The target is the acyl carrier protein of Cedecea neteri. The site is a mostly helical surface, where a hydrophobic patch is flanked by charged side chains.

Target sequence: MYAKLYTAIANTIADAKDLSLEDVTEETTLSELELDSLDYVEITVLVKREFGITINFAKSVKSTDITLKEFCSSILSV

Starting antibody Fv: VH: EVQLVESGGGLVQPGGSLRLSCAASGFTLNDYLMHWVRQAPGKGLEWVGWIFAEIDITDYADSVKGRFTISADTSKNTAYLQMNSLRAEDTAVYYCARQEDALDYWGQGTLVTVSS VL: DIQMTQSPSSLSASVGDRVTITCRASQDIKYYLAWYQQKPGKAPKLLIYSRDKLQSGVPSRFSGSGSGTDFTLTISSLQPEDFATYYCQQYKRNPFTFGQGTKVEIK

Predicted structure:
């Protein structure tokens, strides 16, 4: 579950932000990616469509200093 | 069947306010990006802004930022465009539209005229 | 902001003609391009999304092509109902922007 979720999110970010996949890693923070409101919507739609999960951003993103690993893990936490 | 119906357009003086409604049926509004797009008489299309009600995020064109507010009432499956500090250049037909990939469904539009 | 420039601004054509409309983006928008048709007094109607994908219910005489910054809408055999104004739109980045429109008129 985690690996598929991370891969889907990482690919979506790389495509949207015109980044190479080597620039998008588990240790990359949300702030380093410079995500805008449209990027967050695209991620939300992807995760709901592919995984059936509605992201709770208040729970999952308490600070944009979190890593992609932390973000993805938070999406999957019960 | 997917339908979008705008309402609330009319004549308003410069500096006035007006609220537009976009009633959606045939789909759950908060599952989609909902857009407002306007068209001044005889002119092209201009994006105004969008809302993704699921996570309550909005964005706006620079020309309306600070004056217009997009909101939604998910219990009524309706989006709103609150327009404040209206100017003559805001005169247009206002459309709401749903984004699946691109803007796949549009309402019929509602005319807003800003004139003394 | 990404500017979208359509060419031509208008054209005259006969039923059965092959019509080509171009759209240029000021920045690379990959495949995030749509084409809309608008008839007087009506809302726009989506024809093509994601550069080259045909919207459900749109006749196969419409097609999209291009990449990056240069895009084309083609109508292979113009029909009487195709006389309208056509808009391209990028949806890669906010603000979403439209071309100025191309009016297709009867010759």
């Amino acid at each position: 579950m985690y690996a598929k979720l991370y891969t889907a999110i990482a690919n979506t970010i790389a495509d949207a932000k015109d980044l190479s996949l080597e620039d998008v890693t588990e240790e990359t923070t949300l702030s380093e990616l410079e995500l805008d409101s449209l990027d967050y919507v695209e991620i939300t739609v992807l995760v709901k469509r592919e995984f059936g999960i509605t992201i709770n951003f208040a729970k999952s993103v308490k600070s944009t200093d979190i890593t992609l690993k932390e973000f993805c893990s938070s999406i999957l936490s019960v | 069947e997917v339908q979008l119906v705008e309402s609330g357009g009319g004549l308003v003086q410069p500096g006035g306010s007006l609220r537009l409604s976009c009633a959606a049926s045939g789909f759950t509004l908060n599952d989609y990006l909902m857009h407002w797009v306007r068209q001044a008489p005889g002119k092209g299309l201009e994006w105004v802004g969008w809302i993704f009600a699921e996570i309550d995020i909005t964005d706006y064109a620079d020309s309306v930022k600070g004056r217009f507010t997009i909101s939604a009432d998910t219990s009524k499956n309706t989006a709103y465009l609150q327009m404040n500090s209206l100017r003559a250049e805001d005169t247009a037909v206002y459309y709401c539209a749903r984004q699946e990939d691109a803007l796949d469904y549009w309402g019929q539009g509602t005319l807003v005229t800003v004139s003394s | 902001d990404i500017q979208m420039t359509q060419s031509p601004s208008s054209l005259s054509a006969s039923v059965g003609d092959r019509v080509t409309i171009t759209c240029r983006a000021s920045q690379d928008i990959k495949y995030y391009l749509a084409w809309y048709q608008q008839k007087p007094g009506k809302a726009p109607k989506l024809l093509i999304y994601s550069r080259d994908k045909l919207q459900s219910g749109v006749p196969s005489r419409f097609s999209g092509s291009g990449s990056g910054t240069d895009f084309t809408l083609t109508i292979s055999s113009l029909q009487p109902e195709d006389f309208a104004t056509y808009y391209c739109q990028q949806y890669k980045r906010n603000p979403f922007t439209f071309g100025q429109g191309t009016k297709v008129e009867i010759k």

Nothing here is measured: structures and outcomes alike are computational predictions. H: and L: mark the binder's heavy and light chains, each numbered sequentially, and unprefixed residues belong to the target. Each step is compared with the template, the best design so far, which changes only when improved upon.

Problem: Do H:E54->R and L:Y31->F damage binding?

Solution: They do; predicted binding suffers greatly. In the template, H:E54 in CDR-H2 forms a salt bridge with K48 and a hydrogen bond to T54, while L:Y31 in CDR-L1 hydrogen-bonds to D15. The variant cannot be placed reliably, but arginine plausibly repels K48, and phenylalanine lacks tyrosine's hydroxyl.

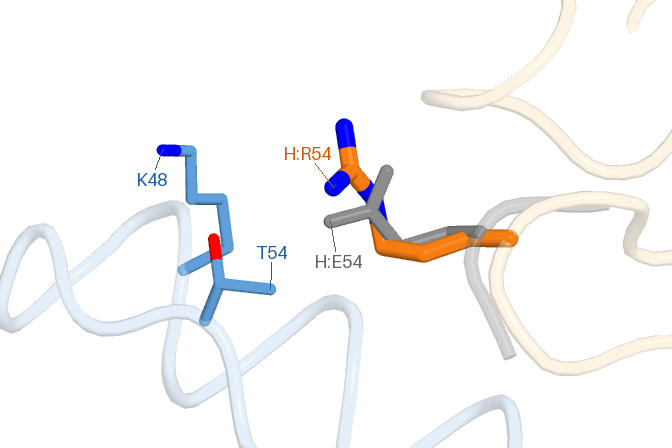
H:E54->R beside K48 and T54, with the old side chain gray, the new one orange and target residues blue. Here and below, any dashes link polar atoms that lie close in one sampled model; some don't hold up in repeat predictions, and the text doesn't count them.

Problem: How would you describe the impact of H:L33->I and H:I55->K?

Solution: Negative, the prediction says. H:L33 in CDR-H1 rests on V41, and H:I55 in CDR-H2 on T44 and F57. The new arrangement is uncertain, though burying lysine's charge there could be costly.

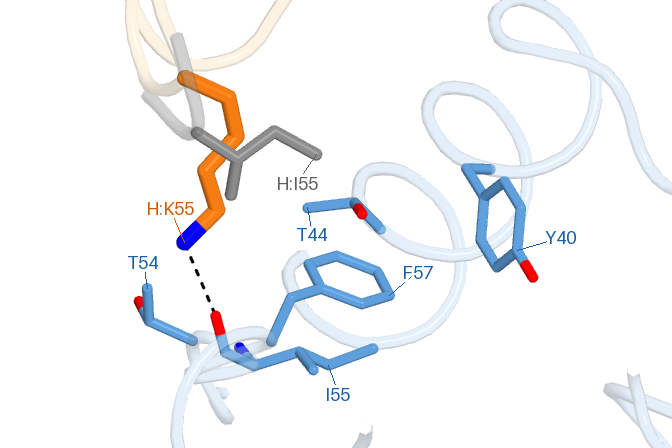
H:I55->K with target Y40, T44 and F57.

Problem: Is the variant with L:Y31->T and L:N94->Q likely to gain or lose affinity?

Solution: Likely neither; predicted affinity holds. Threonine gives up the hydrogen bond to D15, while L:94 in CDR-L3 trades contact with L38 for a hydrogen bond to S37. These changes may be minor, or may cancel.

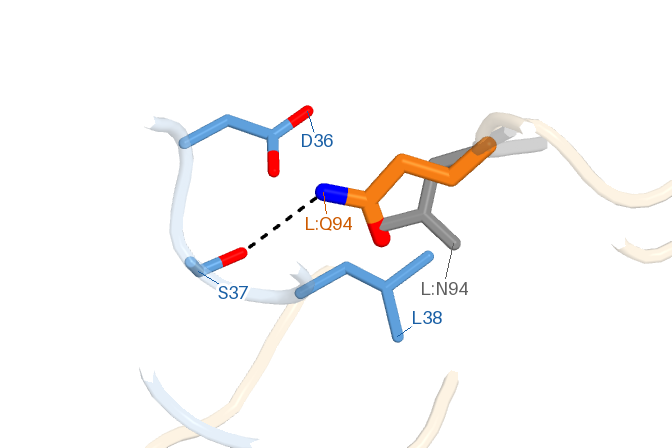
L:N94->Q near target D36, S37 and L38.

Problem: Do H:D59->E and L:F96->Y push affinity up or down?

Solution: Neither direction, as modelled. The longer acid in CDR-H2 keeps its hydrogen bond to S37 and adds packing there, while the more polar ring in CDR-L3 loses most of its contact with L38.

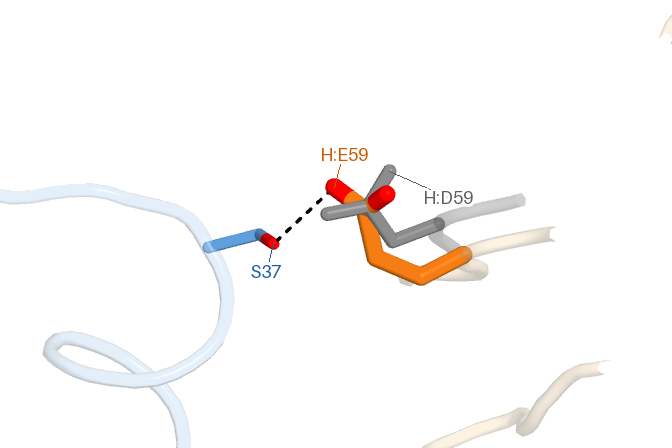
H:D59->E beside target S37.

Problem: What effect do H:L33->A and H:E54->L have on affinity?

Solution: Predicted affinity decreases. No dependable pose emerges, but alanine offers V41 less surface and leucine cannot pair with K48. Either could be responsible.

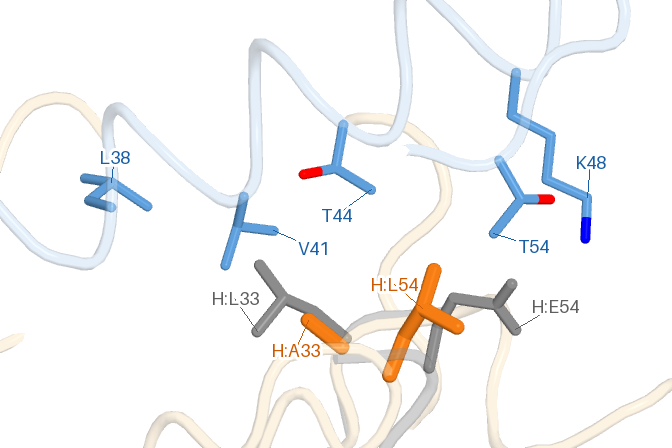
H:E54->L and H:L33->A with target V41, K48 and T54.

Problem: Do H:I57->L and L:Y32->K harm binding?

Solution: They don't; predicted binding improves, and both enter the template. Leucine in CDR-H2 still lies against S37. In CDR-L1, lysine drops tyrosine's hydrogen bond to D15 and just grazes E42, while L:K30 also lets go of D15. Attraction to E42 may help, but the contacts do not clearly explain the gain.

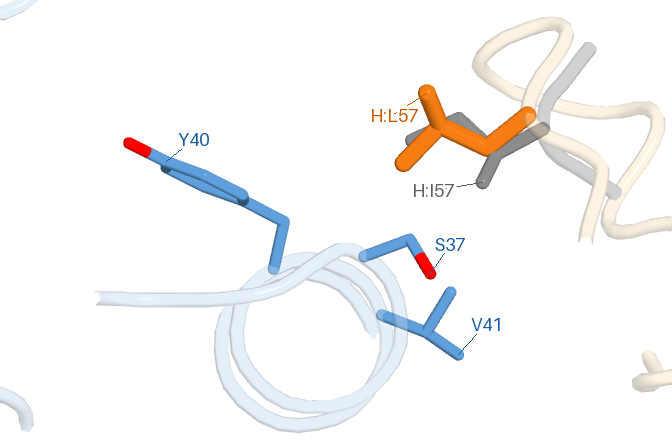
H:I57->L near target S37, Y40 and V41.

Problem: What impact would you expect from L:K30->R and L:N94->F?

Solution: Negligible, by the prediction. Arginine in CDR-L1 keeps the D18 salt bridge and also engages D15, and phenylalanine settles against L38. However, H:W50 loses S37 and L38, and H:F52 loses V41, perhaps offsetting those additions.

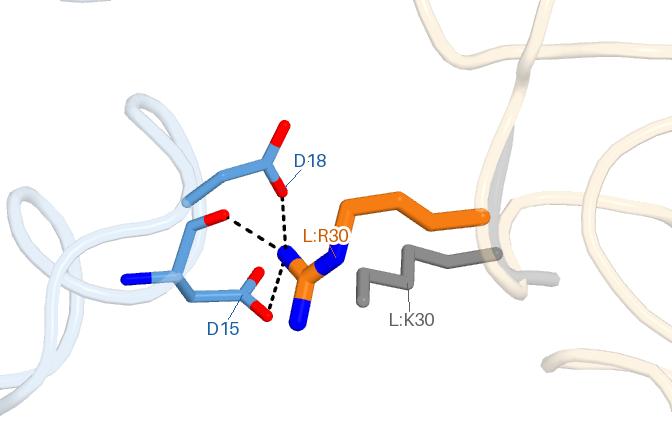
L:K30->R beside target D15 and D18.

Problem: Does a variant carrying L:K92->R and L:N94->S gain or lose affinity?

Solution: It is predicted to gain, and becomes the template. Lysine in CDR-L3 forms a salt bridge with D18 alone; arginine's broad charged group spans D15 and D18, and the residue rests against A16. Serine, like the asparagine before it, only brushes L38. The extra bridge is a plausible cause, though this step cannot separate the edits.

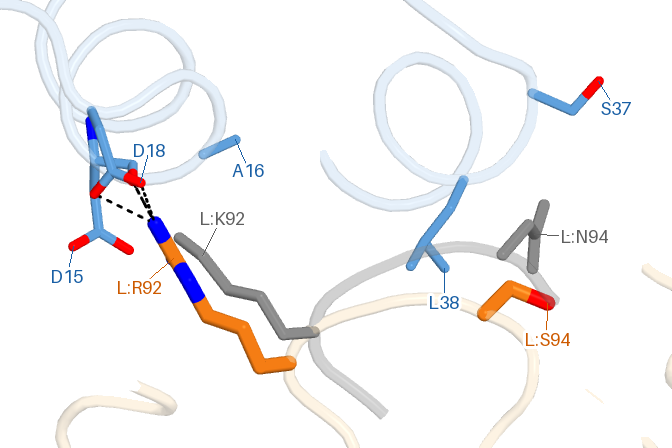
L:K92->R and L:N94->S with target D15, A16, D18 and L38.

Problem: Which way do H:L57->V and L:R92->W move affinity?

Solution: Far down, as computed. Valine keeps V41 but loses S37. Tryptophan lies against D15 and A16 without arginine's salt bridges, and neighbouring L:R93 loses its bridge to D18. Leaving those acids with fewer partners probably hurts.

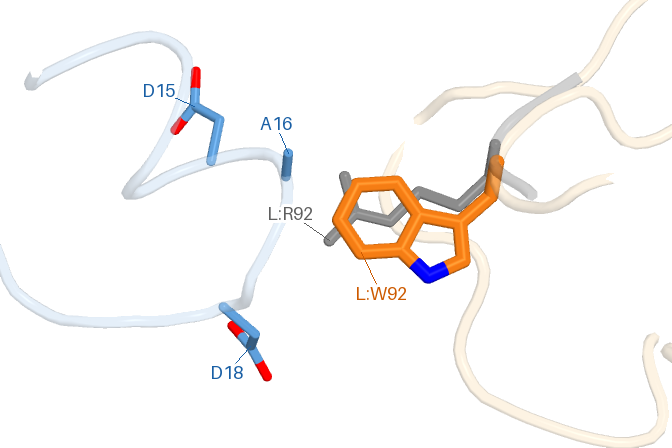
L:R92->W near target D15, A16 and D18.

Problem: How do L:K30->S and L:F96->W affect affinity?

Solution: Predicted affinity decreases sharply. Serine cannot replace the salt bridge from L:K30 to D18, and tryptophan may be too bulky where L:F96 meets L38. Without a trustworthy pose, both ideas remain conjecture.

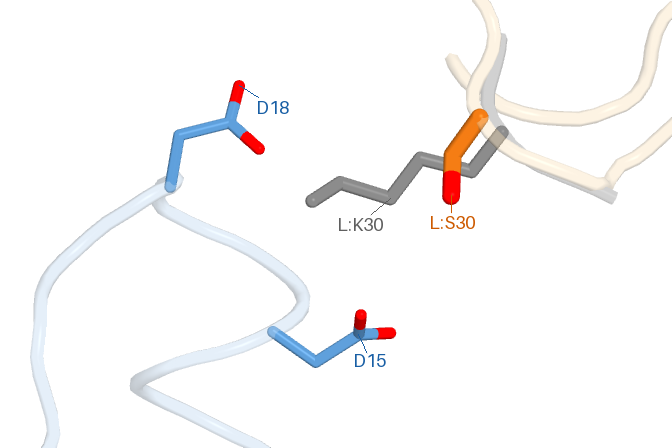
L:K30->S beside target D15 and D18.

Problem: Is binding damaged by H:F52->I and H:I55->V?

Solution: It is; modelled binding suffers badly. In the template, H:F52 covers V41, T44 and V45, while H:I55 touches Y40, V41, T44 and F57. The variant's placement is uncertain, but shrinking both CDR-H2 side chains may leave this patch poorly filled.

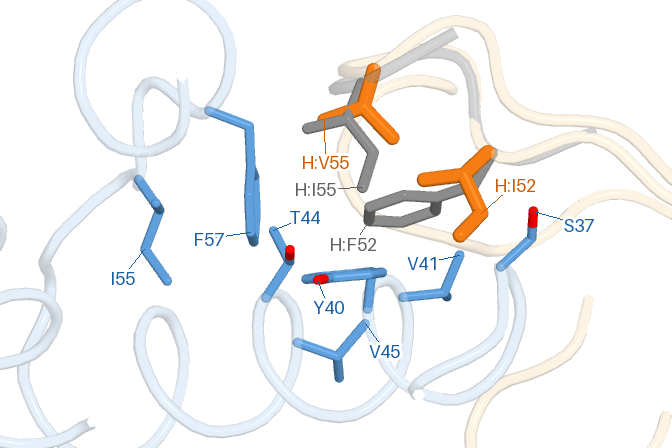
H:I55->V and H:F52->I laid onto the template's pose, with target Y40, V41, T44, V45 and F57.

Problem: How would you judge the impact of H:F52->L and H:L57->H?

Solution: Negative, according to the prediction. Leucine keeps phenylalanine's partners, though perhaps less snugly, and histidine retains V41 but loses S37. Elsewhere, H:I55 parts from Y40 and L:R92 loses its D15 bridge, so the cost may be spread out.

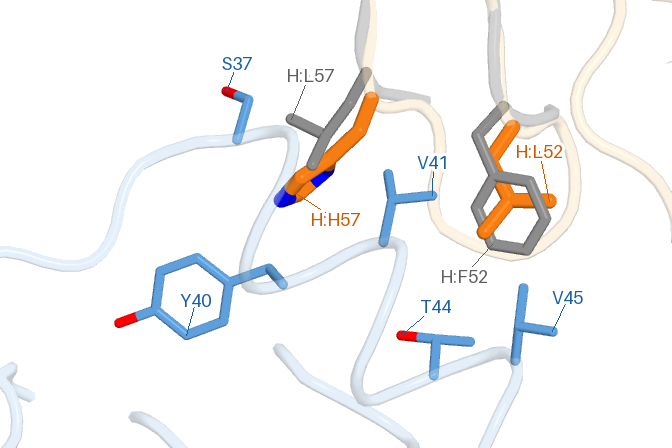
H:F52->L and H:L57->H with target S37, V41, T44 and V45.

Problem: Is affinity likely to be gained or lost with H:I55->A and L:R93->Y?

Solution: Lost, and the predicted drop is large. Alanine reaches only F57. Tyrosine in CDR-L3 gives up arginine's bridge to D18 and its hydrogen bond to the A16 backbone. The bridges from H:E54 to K48 and L:R92 to D15 also go, suggesting damage on both sides of the site.

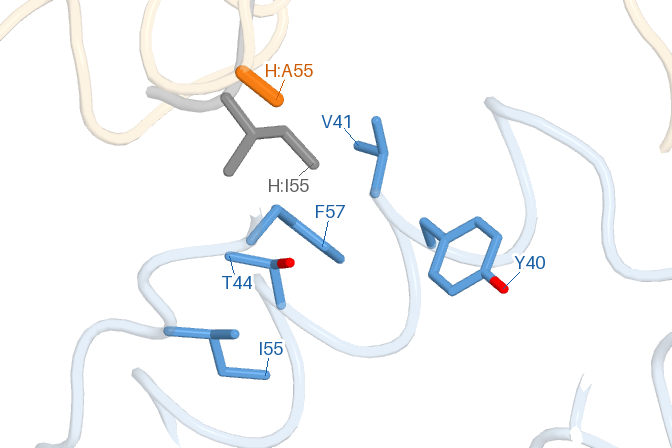
H:I55->A with target Y40, V41, T44 and F57.

Problem: Would you say H:N30->E and H:L103->M push affinity up or down?

Solution: Up, as predicted, and both join the template. Neither position, in CDR-H1 and CDR-H3 respectively, touches the target steadily before or after, and some packing against V41 is lost elsewhere. The contacts do not explain this result.

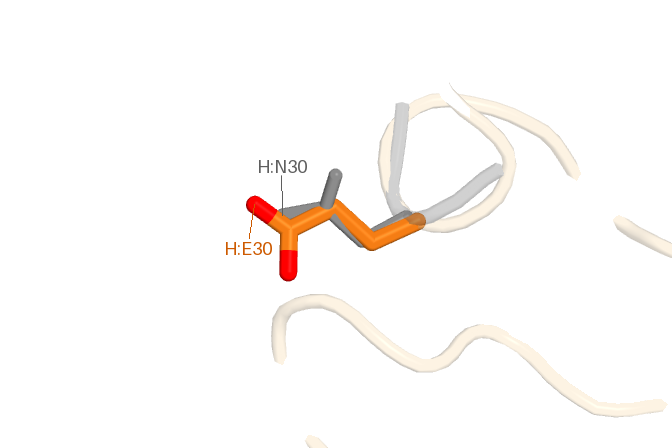
H:N30->E, with no target residue close enough to be drawn.

Problem: What do H:I55->D and L:R92->P do to affinity?

Solution: Computed affinity falls steeply. Aspartate exchanges packing against Y40 and F57 for a hydrogen bond to T44. Proline abandons D15, A16 and D18, and L:R93 loses its D18 bridge too. The new bond seems poor compensation.

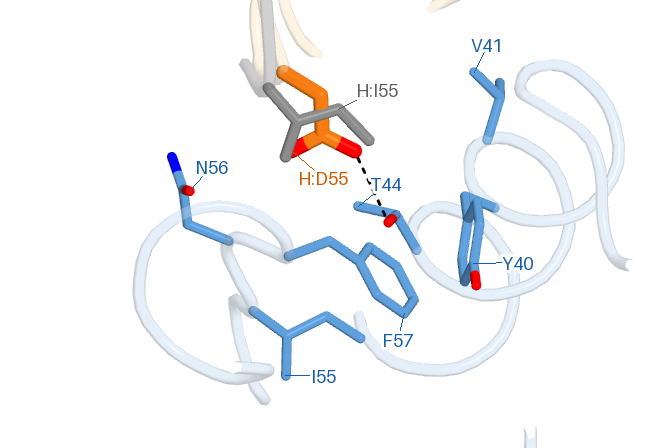
H:I55->D with target Y40, T44 and F57.

Problem: Do H:F52->M and H:I55->T impair binding?

Solution: They do; predicted binding weakens. Methionine keeps V41 and V45 but loses T44, while threonine keeps F57 and trades Y40 for T44. A flexible chain and a small polar residue may suit this patch less well, even though nearby residues regain contacts.

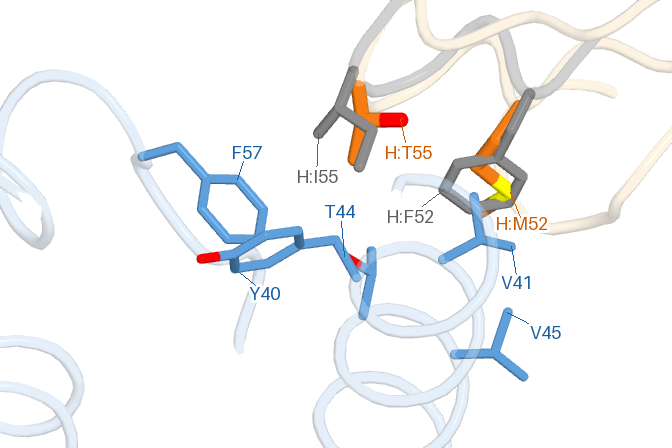
H:I55->T and H:F52->M with target Y40, V41, T44, V45 and F57.

The best design therefore carries H:N30->E, H:I57->L, H:L103->M, L:Y32->K, L:K92->R and L:N94->S. It is predicted to be far better than the start, with moderate confidence in its interface.

Final sequences: VH: EVQLVESGGGLVQPGGSLRLSCAASGFTLEDYLMHWVRQAPGKGLEWVGWIFAEIDLTDYADSVKGRFTISADTSKNTAYLQMNSLRAEDTAVYYCARQEDAMDYWGQGTLVTVSS VL: DIQMTQSPSSLSASVGDRVTITCRASQDIKYKLAWYQQKPGKAPKLLIYSRDKLQSGVPSRFSGSGSGTDFTLTISSLQPEDFATYYCQQYRRSPFTFGQGTKVEIK

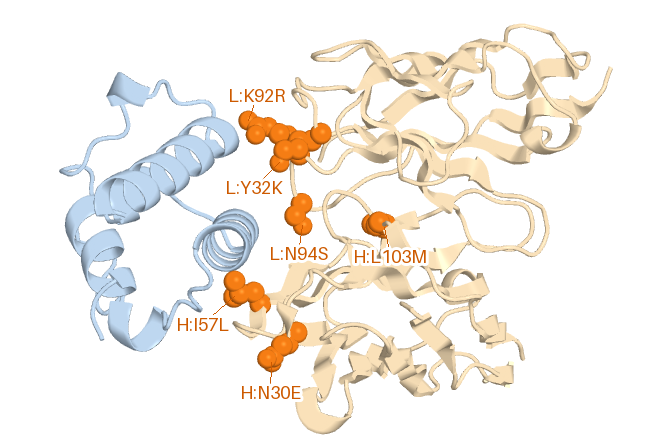
The final complex, with the target pale blue, the binder pale orange and side chains that differ from the start as orange spheres.

What, then, does this target want? The predictions favor a hydrophobic centre: aromatic H:W50 and H:F52 over the helix from S37 to V45, H:I55 against Y40 and F57, H:L57 beside S37, and L:F96 on L38. Around it they favor complementary charges, with acidic H:D31 and H:E54 facing K48, basic L:K30, L:R92 and L:R93 around D18, and L:K32 pairing with E42. L:94 appears to accept varied side chains.

The predictions disfavor smaller or polar residues at H:55, losing the ring at H:52 or the acid at H:54, and removing positive charge from L:30, L:92 or L:93. Because the edits come in pairs, each of these preferences is an inference, best supported where it recurs, as at H:52 and H:55.